Target, a resolvase/invertase-type recombinase catalytic domain-containing protein from Burkholderiales (possibly one domain of it): MAVALYARVSTTKQADKDLSIPDQLRQMRDWCQRNGQPIGKEYIEAGASATDDRRPEFQQMIADATLKPSPYTAIIVH

Starting binder, a nanobody: EVQLVESGGGLVQPGGSLRLSCAASGRTSSIYLMAWFRQAPGQEREFVAGILRADGVKLYADSVRGRFTNSRDNSKNTLYLQMNSLRAEDTAVYYCAALGKRDSGDPSIPLLKFYWGQGTLVTVSS

Here is the predicted structure of the unmutated complex.
């Protein structure tokens, strides 16, 4: 029914090629609007490196996405 | 487009060990995450462990951390789950899952969808 959105901060740099969290979300929301896809929950992983084995927001998103019935038809990652 | 086949389930006593395998085939280069889930009767399917394909980051549910170890082979197409110190509450059907990239019409917006194996039964009983 809806699309889950996952945005994460790169710990290695904030270069011009790496979008900020607001810009990541803006791109994903724009895609949802263009494609008539309702926006579900936005999951934001701040602070931790890509090598962090915790990723609690990612794990919560995965737990939510596998419920029956699932609230999501798809997940967008940036 | 991704096919997953689990193996290794069986009957084991409490405190015992078991190793599960999951072979992926098809569009395996599209896989973002390979993971294990489990479902006990009357319960929701729960995440157990996973490996992010790009960087190899290993994730574990708190209920299994320290007892279960996931790993993958060199091809990154086979996922393993080593289950140690098994308890009766670990009894469940274990499913391999993959979160695979699908075409969104926009290459900058990767869509992810789940693919599921058939499951393998693990019974922990004295």
């Amino acid at each position: 029914m809806a699309v889950a959105l996952y945005a994460r901060v790169s710990t290695t740099k904030q270069a011009d090629k790496d979008l900020s969290i607001p810009d990541q979300l803006r791109q994903m929301r724009d895609w949802c609007q263009r494609n008539g896809q309702p926006i579900g929950k936005e999951y934001i992983e701040a602070g931790a490196s890509a090598t962090d084995d915790r990723r609690p927001e990612f794990q919560q998103m995965i737990a939510d996405a596998t419920l029956k019935p699932s609230p999501y038809t798809a997940i967008i990652v940036h | 487009e991704v096919q997953l086949v689990e193996s290794g389930g069986g009957l084991v006593q409490p405190g015992g060990s078991l190793r599960l395998s999951c072979a992926a085939s098809g569009r395996t280069s599209s896989i973002y995450l390979m993971a294990w889930f489990r479902q006990a009767p009357g319960q929701e399917r729960e995440f157990v462990a996973g490996i992010l394909r790009a960087d190899g980051v290993k994730l574990y549910a708190d209920s299994v951390r320290g007892r279960f170890t996931n790993s993958r082979d060199n091809s990154k197409n086979t996922l393993y789950l080593q289950m140690n110190s098994l308890r009766a509450e670990d009894t469940a059907v274990y499913y391999c899952a993959a979160l695979g990239k699908r075409d969104s019409g926009d290459p900058s917006i990767p869509l992810l969808k789940f693919y599921w194996g058939q499951g393998t039964l693990v019974t922990v009983s004295s």

The site combines a target strand, Ile75 to Val77, with helical surfaces bearing Trp31, Phe58 and Ile62, and charged residues such as Arg34 and Arg55. The binder's CDR3 loop runs along the strand, while CDR1 and CDR2 meet Phe58. Numbering is sequential along each chain, with no antibody scheme. Every structure and binding outcome here comes from computation, and nothing has been measured.

The first candidate is Phe114Val, at a CDR3 residue that rests on target Ile62 and Thr66. What it does, basically, is cut predicted binding sharply, so it is dropped. Valine only grazes target Ile75, and neighboring contacts rearrange. It is probably too short to cover the helix as the ring does.

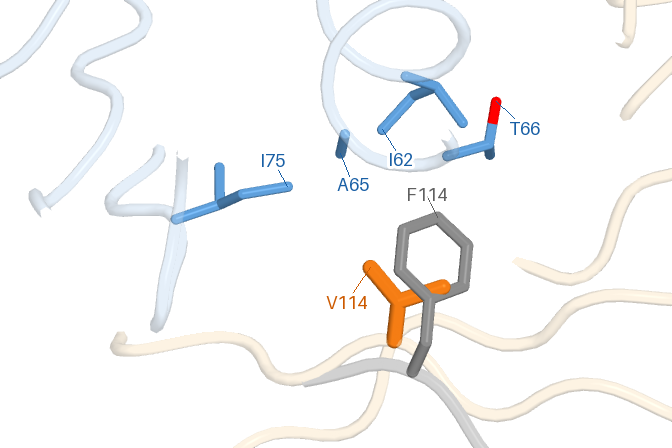
Phe114Val near target Ile62, Thr66 and Ile75, with the old side chain gray, the new one orange and target residues blue. Only one of the repeated predictions is pictured each time, with dashes for its possible hydrogen bonds; the text goes by what most predictions agree on, which may be fewer bonds.

Next is Leu112Tyr + Lys113Tyr. Leu112 packs against target Ile75 and Val77 and forms a backbone hydrogen bond with Ile75, while Lys113 just brushes target Thr73. The pair seems to hurt predicted binding badly and is discarded. The model cannot place this binder reliably. Tyrosine may be too bulky at 112, but either mutation could be responsible.

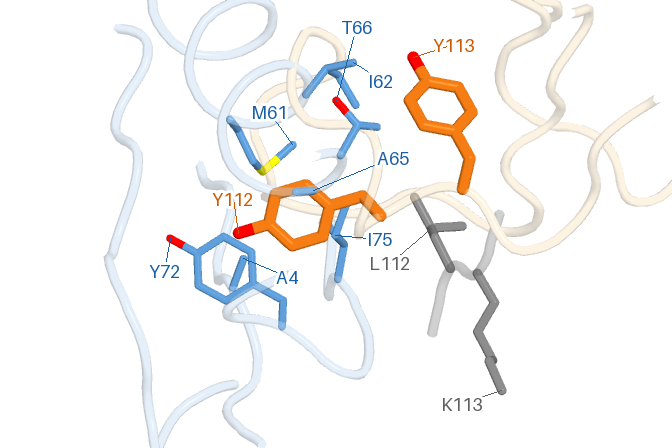
Leu112Tyr + Lys113Tyr laid onto the earlier design's pose, near target Ile62, Tyr72 and Ile75.

In Leu52Phe + Ser108Asp, the CDR2 leucine lies against target Arg55 and Phe58, and the CDR3 serine has no lasting contact. Carrying both, the binder is predicted to be stronger and becomes the best design so far. Phe52 keeps the same partners, and Asp108 lightly touches target Gln27 and His78. An aromatic ring plausibly suits both an arginine and another ring, although two salt bridges are lost elsewhere and neither mutation can be credited alone.

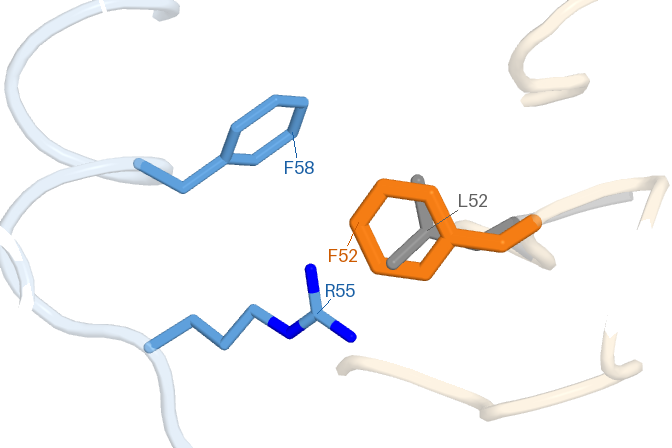
Leu52Phe beside target Arg55 and Phe58.

Tyr32Trp enlarges a CDR1 ring that contacts target Phe58 and Val77. In the model, this essentially leaves binding as it was, and tyrosine stays. Tryptophan meets the same two residues, so either ring appears to cover this hydrophobic patch adequately.

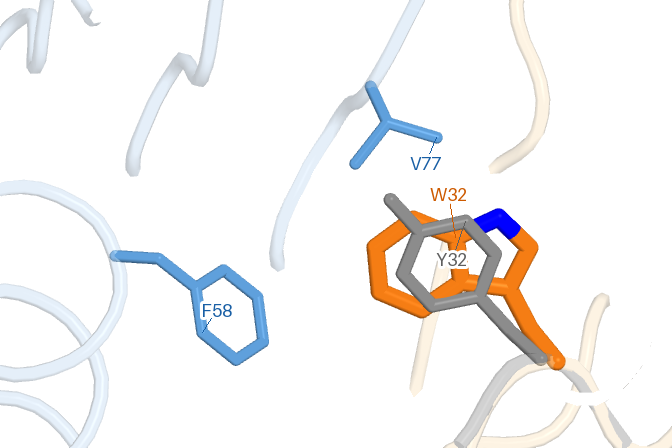
Tyr32Trp beside target Phe58 and Val77.

Asp106Asn + Leu112Gly alters an aspartate that forms a salt bridge with target Arg34, and the leucine on the target strand. A quick look at the prediction suggests weaker binding, so neither is kept. Asn106 loses the bridge and only skims target Trp31. Gly112 retains the backbone bond but has no side chain to pack with. Either loss could account for the decline.

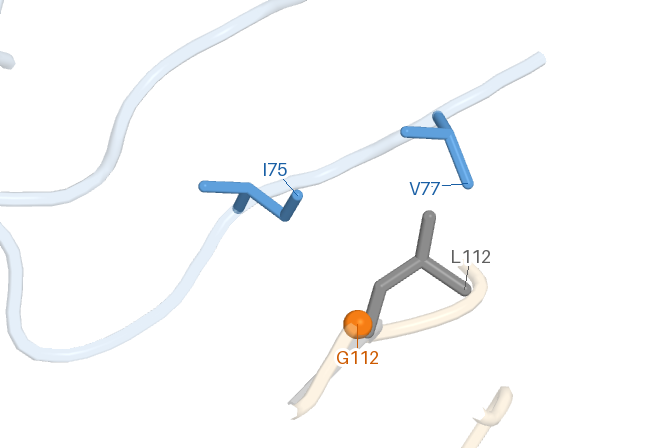
Leu112Gly beside target Ile75 and Val77.

Tyr32Leu replaces the ring on target Phe58 and Val77 with an aliphatic side chain. With it, the binder is expected to be much weaker than the best design so far, and it is set aside. Leucine holds no steady contact with the target. Since tyrosine and tryptophan both reach the patch, this position probably needs the size of an aromatic ring.

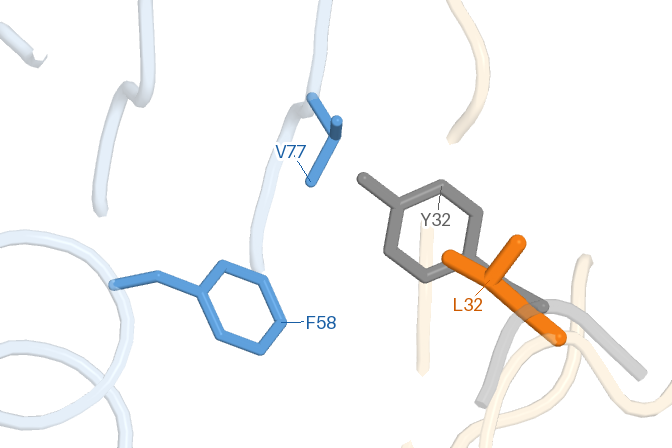
Tyr32Leu with target Phe58 and Val77.

Leu99Tyr changes a CDR3 residue that now only grazes target Phe58, Ile62 and Ile75. Its effect is a large drop in computed binding, so leucine stays. Tyr99 packs on Ile62, while binder Phe114 leaves that residue for target Ala65 and Ile75. The new contact seems to come at the cost of displacing a well-seated neighbor.

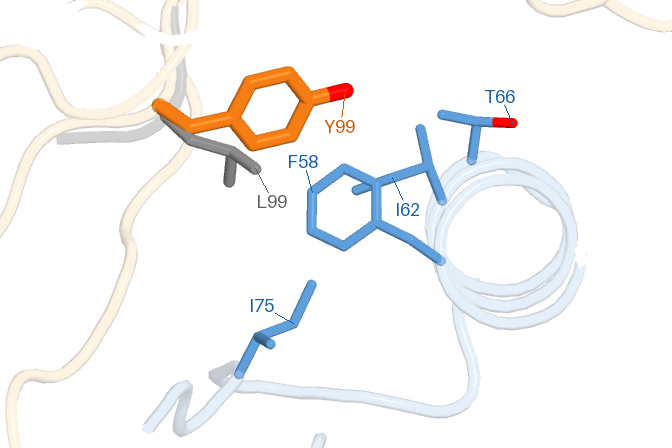
Leu99Tyr among target Phe58, Ile62, Thr66 and Ile75.

Tyr32Trp + Leu33Trp changes two adjacent residues that touch target Phe58, with Tyr32 also reaching Val77. The pair seems to help predicted binding and is carried forward. Trp32 keeps the tyrosine's partners, and Trp33 spans both Phe58 and Ile62. Because Tyr32Trp alone was neutral, the gain probably comes from the broader ring at 33, though the two may cooperate.

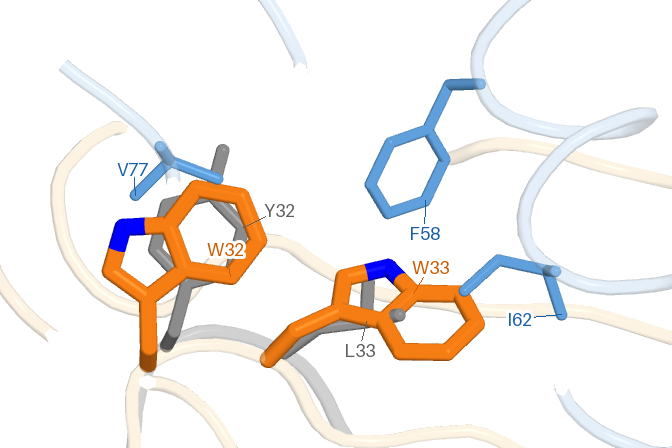
Tyr32Trp + Leu33Trp against target Phe58, Ile62 and Val77.

In Asp108Glu + Leu112Gly, the aspartate starts in faint contact with target His78, and the leucine sits on target Ile75 and Val77. This candidate is modelled as a far weaker binder and is rejected. Glu108 gains a hydrogen bond to target Gln27, but Gly112 again keeps only its backbone bond, and binder Pro110 loses its packing on Val77. Both candidates with Gly112 decline, which points toward the missing leucine without isolating it.

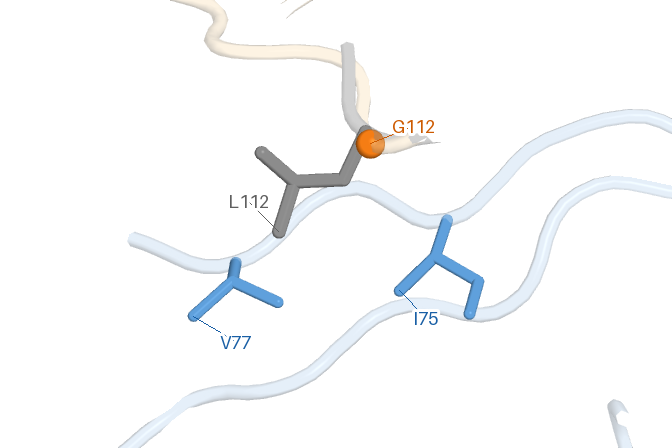
Leu112Gly with target Ile75 and Val77.

Pro110Gly removes a CDR3 ring that rests on target Val77. What this does is boost predicted binding, giving a new best design so far. Gly110 forms a backbone hydrogen bond with Val77, and binder Asp108 settles against target His78. Releasing proline's constraint may let the loop follow the strand more comfortably. The bond alone is an incomplete explanation, since it also appeared in some candidates with proline.

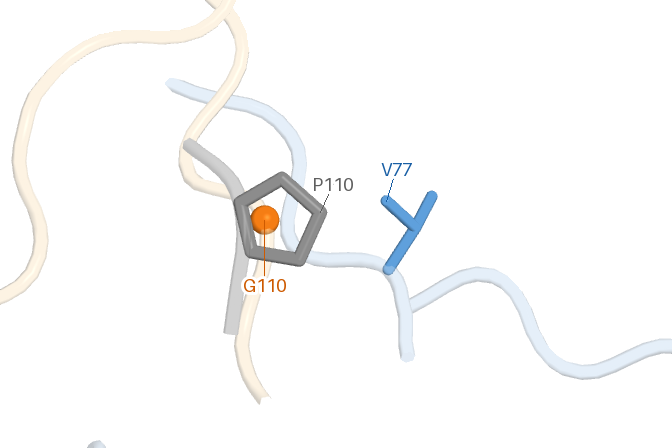
Pro110Gly beside target Val77.

Asp108Ala trims the residue now lying against target His78. At a glance it looks neutral for computed binding, and aspartate stays. Alanine only brushes target Gln27, Val77 and His78, suggesting that neither the charge nor the packing at 108 contributes much.

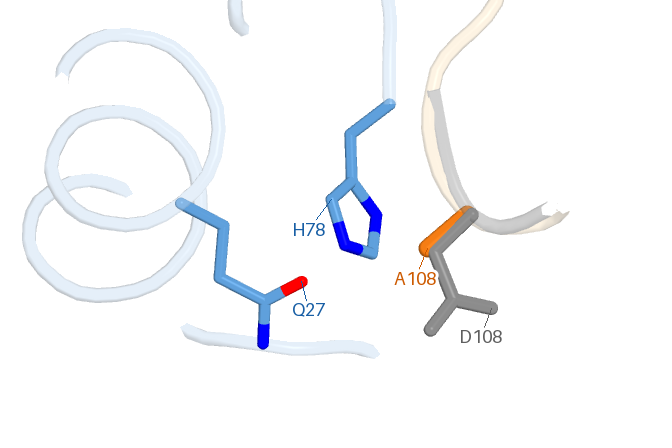
Asp108Ala near target Gln27 and His78.

Leu59Ile + Leu111Ser changes a CDR2 leucine on target Arg54, Arg55 and Phe58, and a CDR3 leucine on target Ala74. Carrying these, the binder is predicted to be no different in strength, so they are not adopted. Ile59 keeps its partners and adds target Asp53, while Ser111 makes only glancing contacts. Position 111 may not need a hydrophobic side chain, unless the two effects cancel.

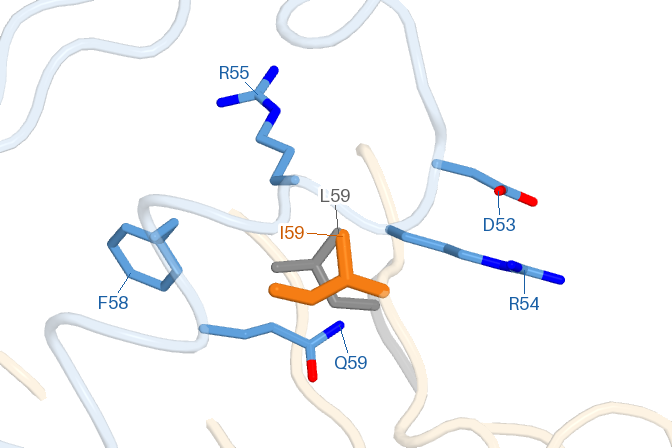
Leu59Ile with target Asp53, Arg54, Arg55 and Phe58.

Asp108Asn + Leu111Arg replaces the residues touching target His78 and Ala74, respectively. Together they leave modelled binding about where it was, and the design is unchanged. Asn108 makes only light contact, and Arg111 lies against target Trp31 and Ile76. Arginine's long aliphatic stem can presumably stand in for leucine.

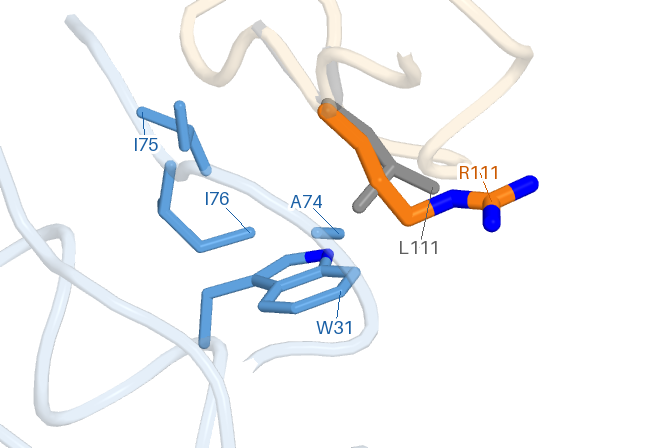
Leu111Arg near target Trp31, Ala74 and Ile76.

Gly110Thr + Leu111Phe adds bulk at the glycine bonded to target Val77 and the leucine on target Ala74. The pair appears neutral in the prediction and is not kept. Thr110 preserves the backbone bond and packs on Val77, while Phe111 touches target Trp31, Ala74 and Ile76. Glycine itself therefore seems dispensable at 110, and the added packing brings no evident gain.

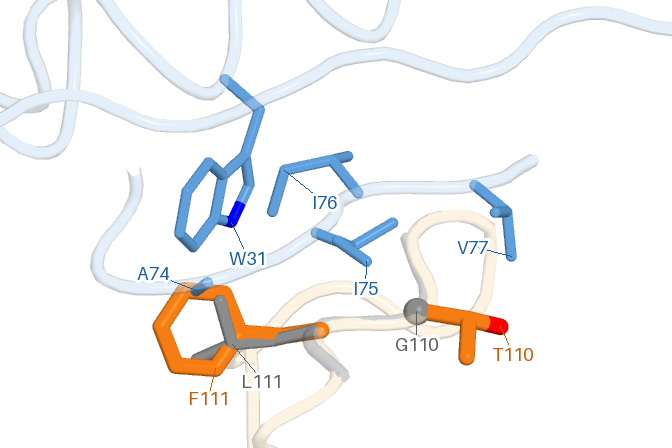
Gly110Thr + Leu111Phe along target Trp31, Ala74, Ile76 and Val77.

In Asp108His + Ile109Val, the aspartate contacts target His78, and the isoleucine contacts target Met28 and Trp31. This binder is expected to be about as strong as the best design so far, which stands. His108 scarcely engages the target, and Val109 loses Met28 but keeps Trp31. A smaller hydrophobic residue apparently suffices at 109.

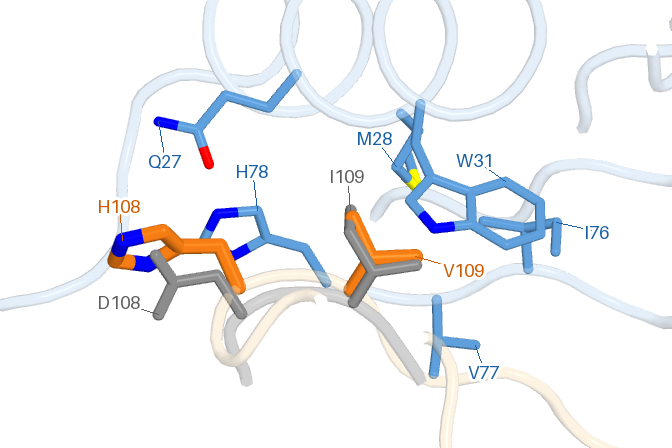
Asp108His + Ile109Val near target Met28, Trp31 and His78.

Val57Ala + Leu111Val shortens a CDR2 residue on target Arg55 and the leucine on target Ala74. The net effect on predicted binding is basically nil, so both originals stay. Ala57 pulls back from Arg55, and Val111 meets target Trp31 and Ile76. Both positions seem forgiving.

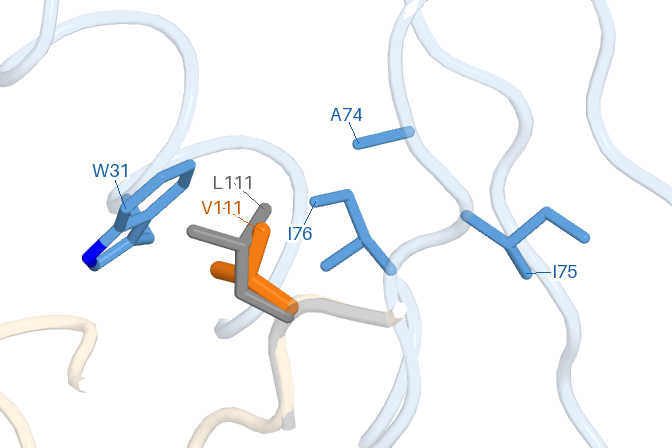
Leu111Val near target Trp31, Ala74 and Ile76.

Leu112Ile swaps in an isomer at the residue that packs on target Ile75 and Val77 and bonds to the Ile75 backbone. It seems to hurt computed binding severely and is dropped. Isoleucine keeps all those interactions, and only the packing of binder Asp108 on target His78 is lost, so the contacts do not explain the result. Branching nearer the backbone may fit poorly here.

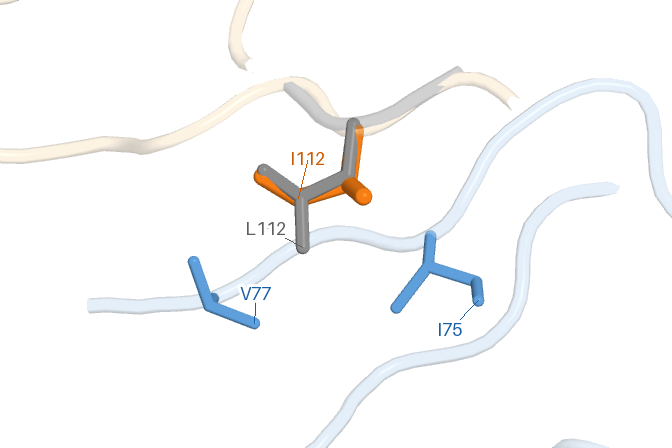
Leu112Ile beside target Ile75 and Val77.

Asp106Met replaces the aspartate paired with target Arg34. With it, the binder is predicted to be neither stronger nor weaker, and aspartate stays. Methionine gives up the salt bridge and packs on target Trp31. Either the bridge matters little or the new packing compensates, which casts further suspicion on Gly112 in the earlier Asp106Asn + Leu112Gly.

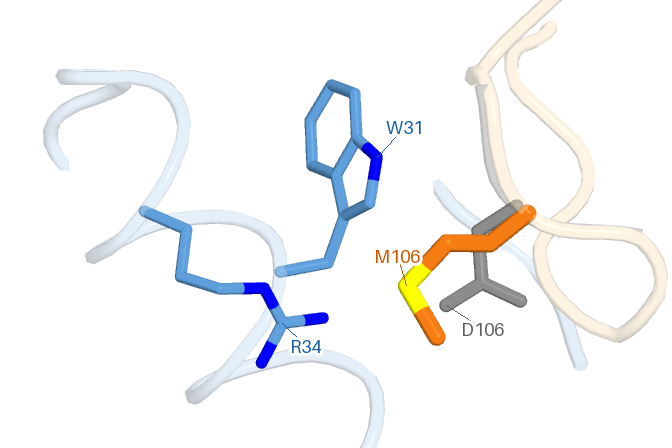
Asp106Met near target Trp31 and Arg34.

The best design overall carries Tyr32Trp + Leu33Trp + Leu52Phe + Ser108Asp + Pro110Gly. Its interface is modelled with confidence, and it is predicted to bind far better than the starting nanobody.

Final sequence: EVQLVESGGGLVQPGGSLRLSCAASGRTSSIWWMAWFRQAPGQEREFVAGIFRADGVKLYADSVRGRFTNSRDNSKNTLYLQMNSLRAEDTAVYYCAALGKRDSGDPDIGLLKFYWGQGTLVTVSS

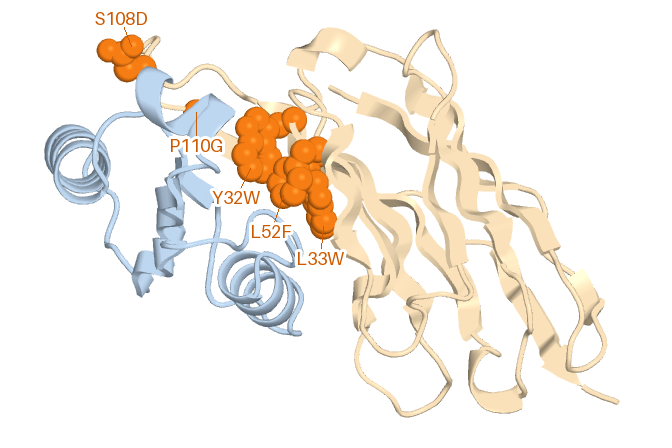
The whole final complex, with the target pale blue, the binder pale orange and side chains that differ from the start as orange spheres.

For this target, the predictions favor aromatic coverage of the hydrophobic surface around Phe58 and Ile62. On the binder, that means tyrosine or tryptophan at 32, phenylalanine at 114, and probably tryptophan at 33. Phenylalanine at 52 suits target Arg55 and Phe58, though its benefit is never isolated. The predictions also favor a CDR3 whose backbone bonds to target Ile75 and Val77, with leucine specifically at 112 and glycine, or apparently threonine, in preference to proline at 110.

Binder positions 106, 108 and 111 accept varied chemistry, and 57, 59 and 109 appear to tolerate conservative changes. The computed results argue against trading the rings at 32 or 114 for smaller aliphatic residues, crowding Phe114 with a large residue at 99, or replacing Leu112, even with its closest relative.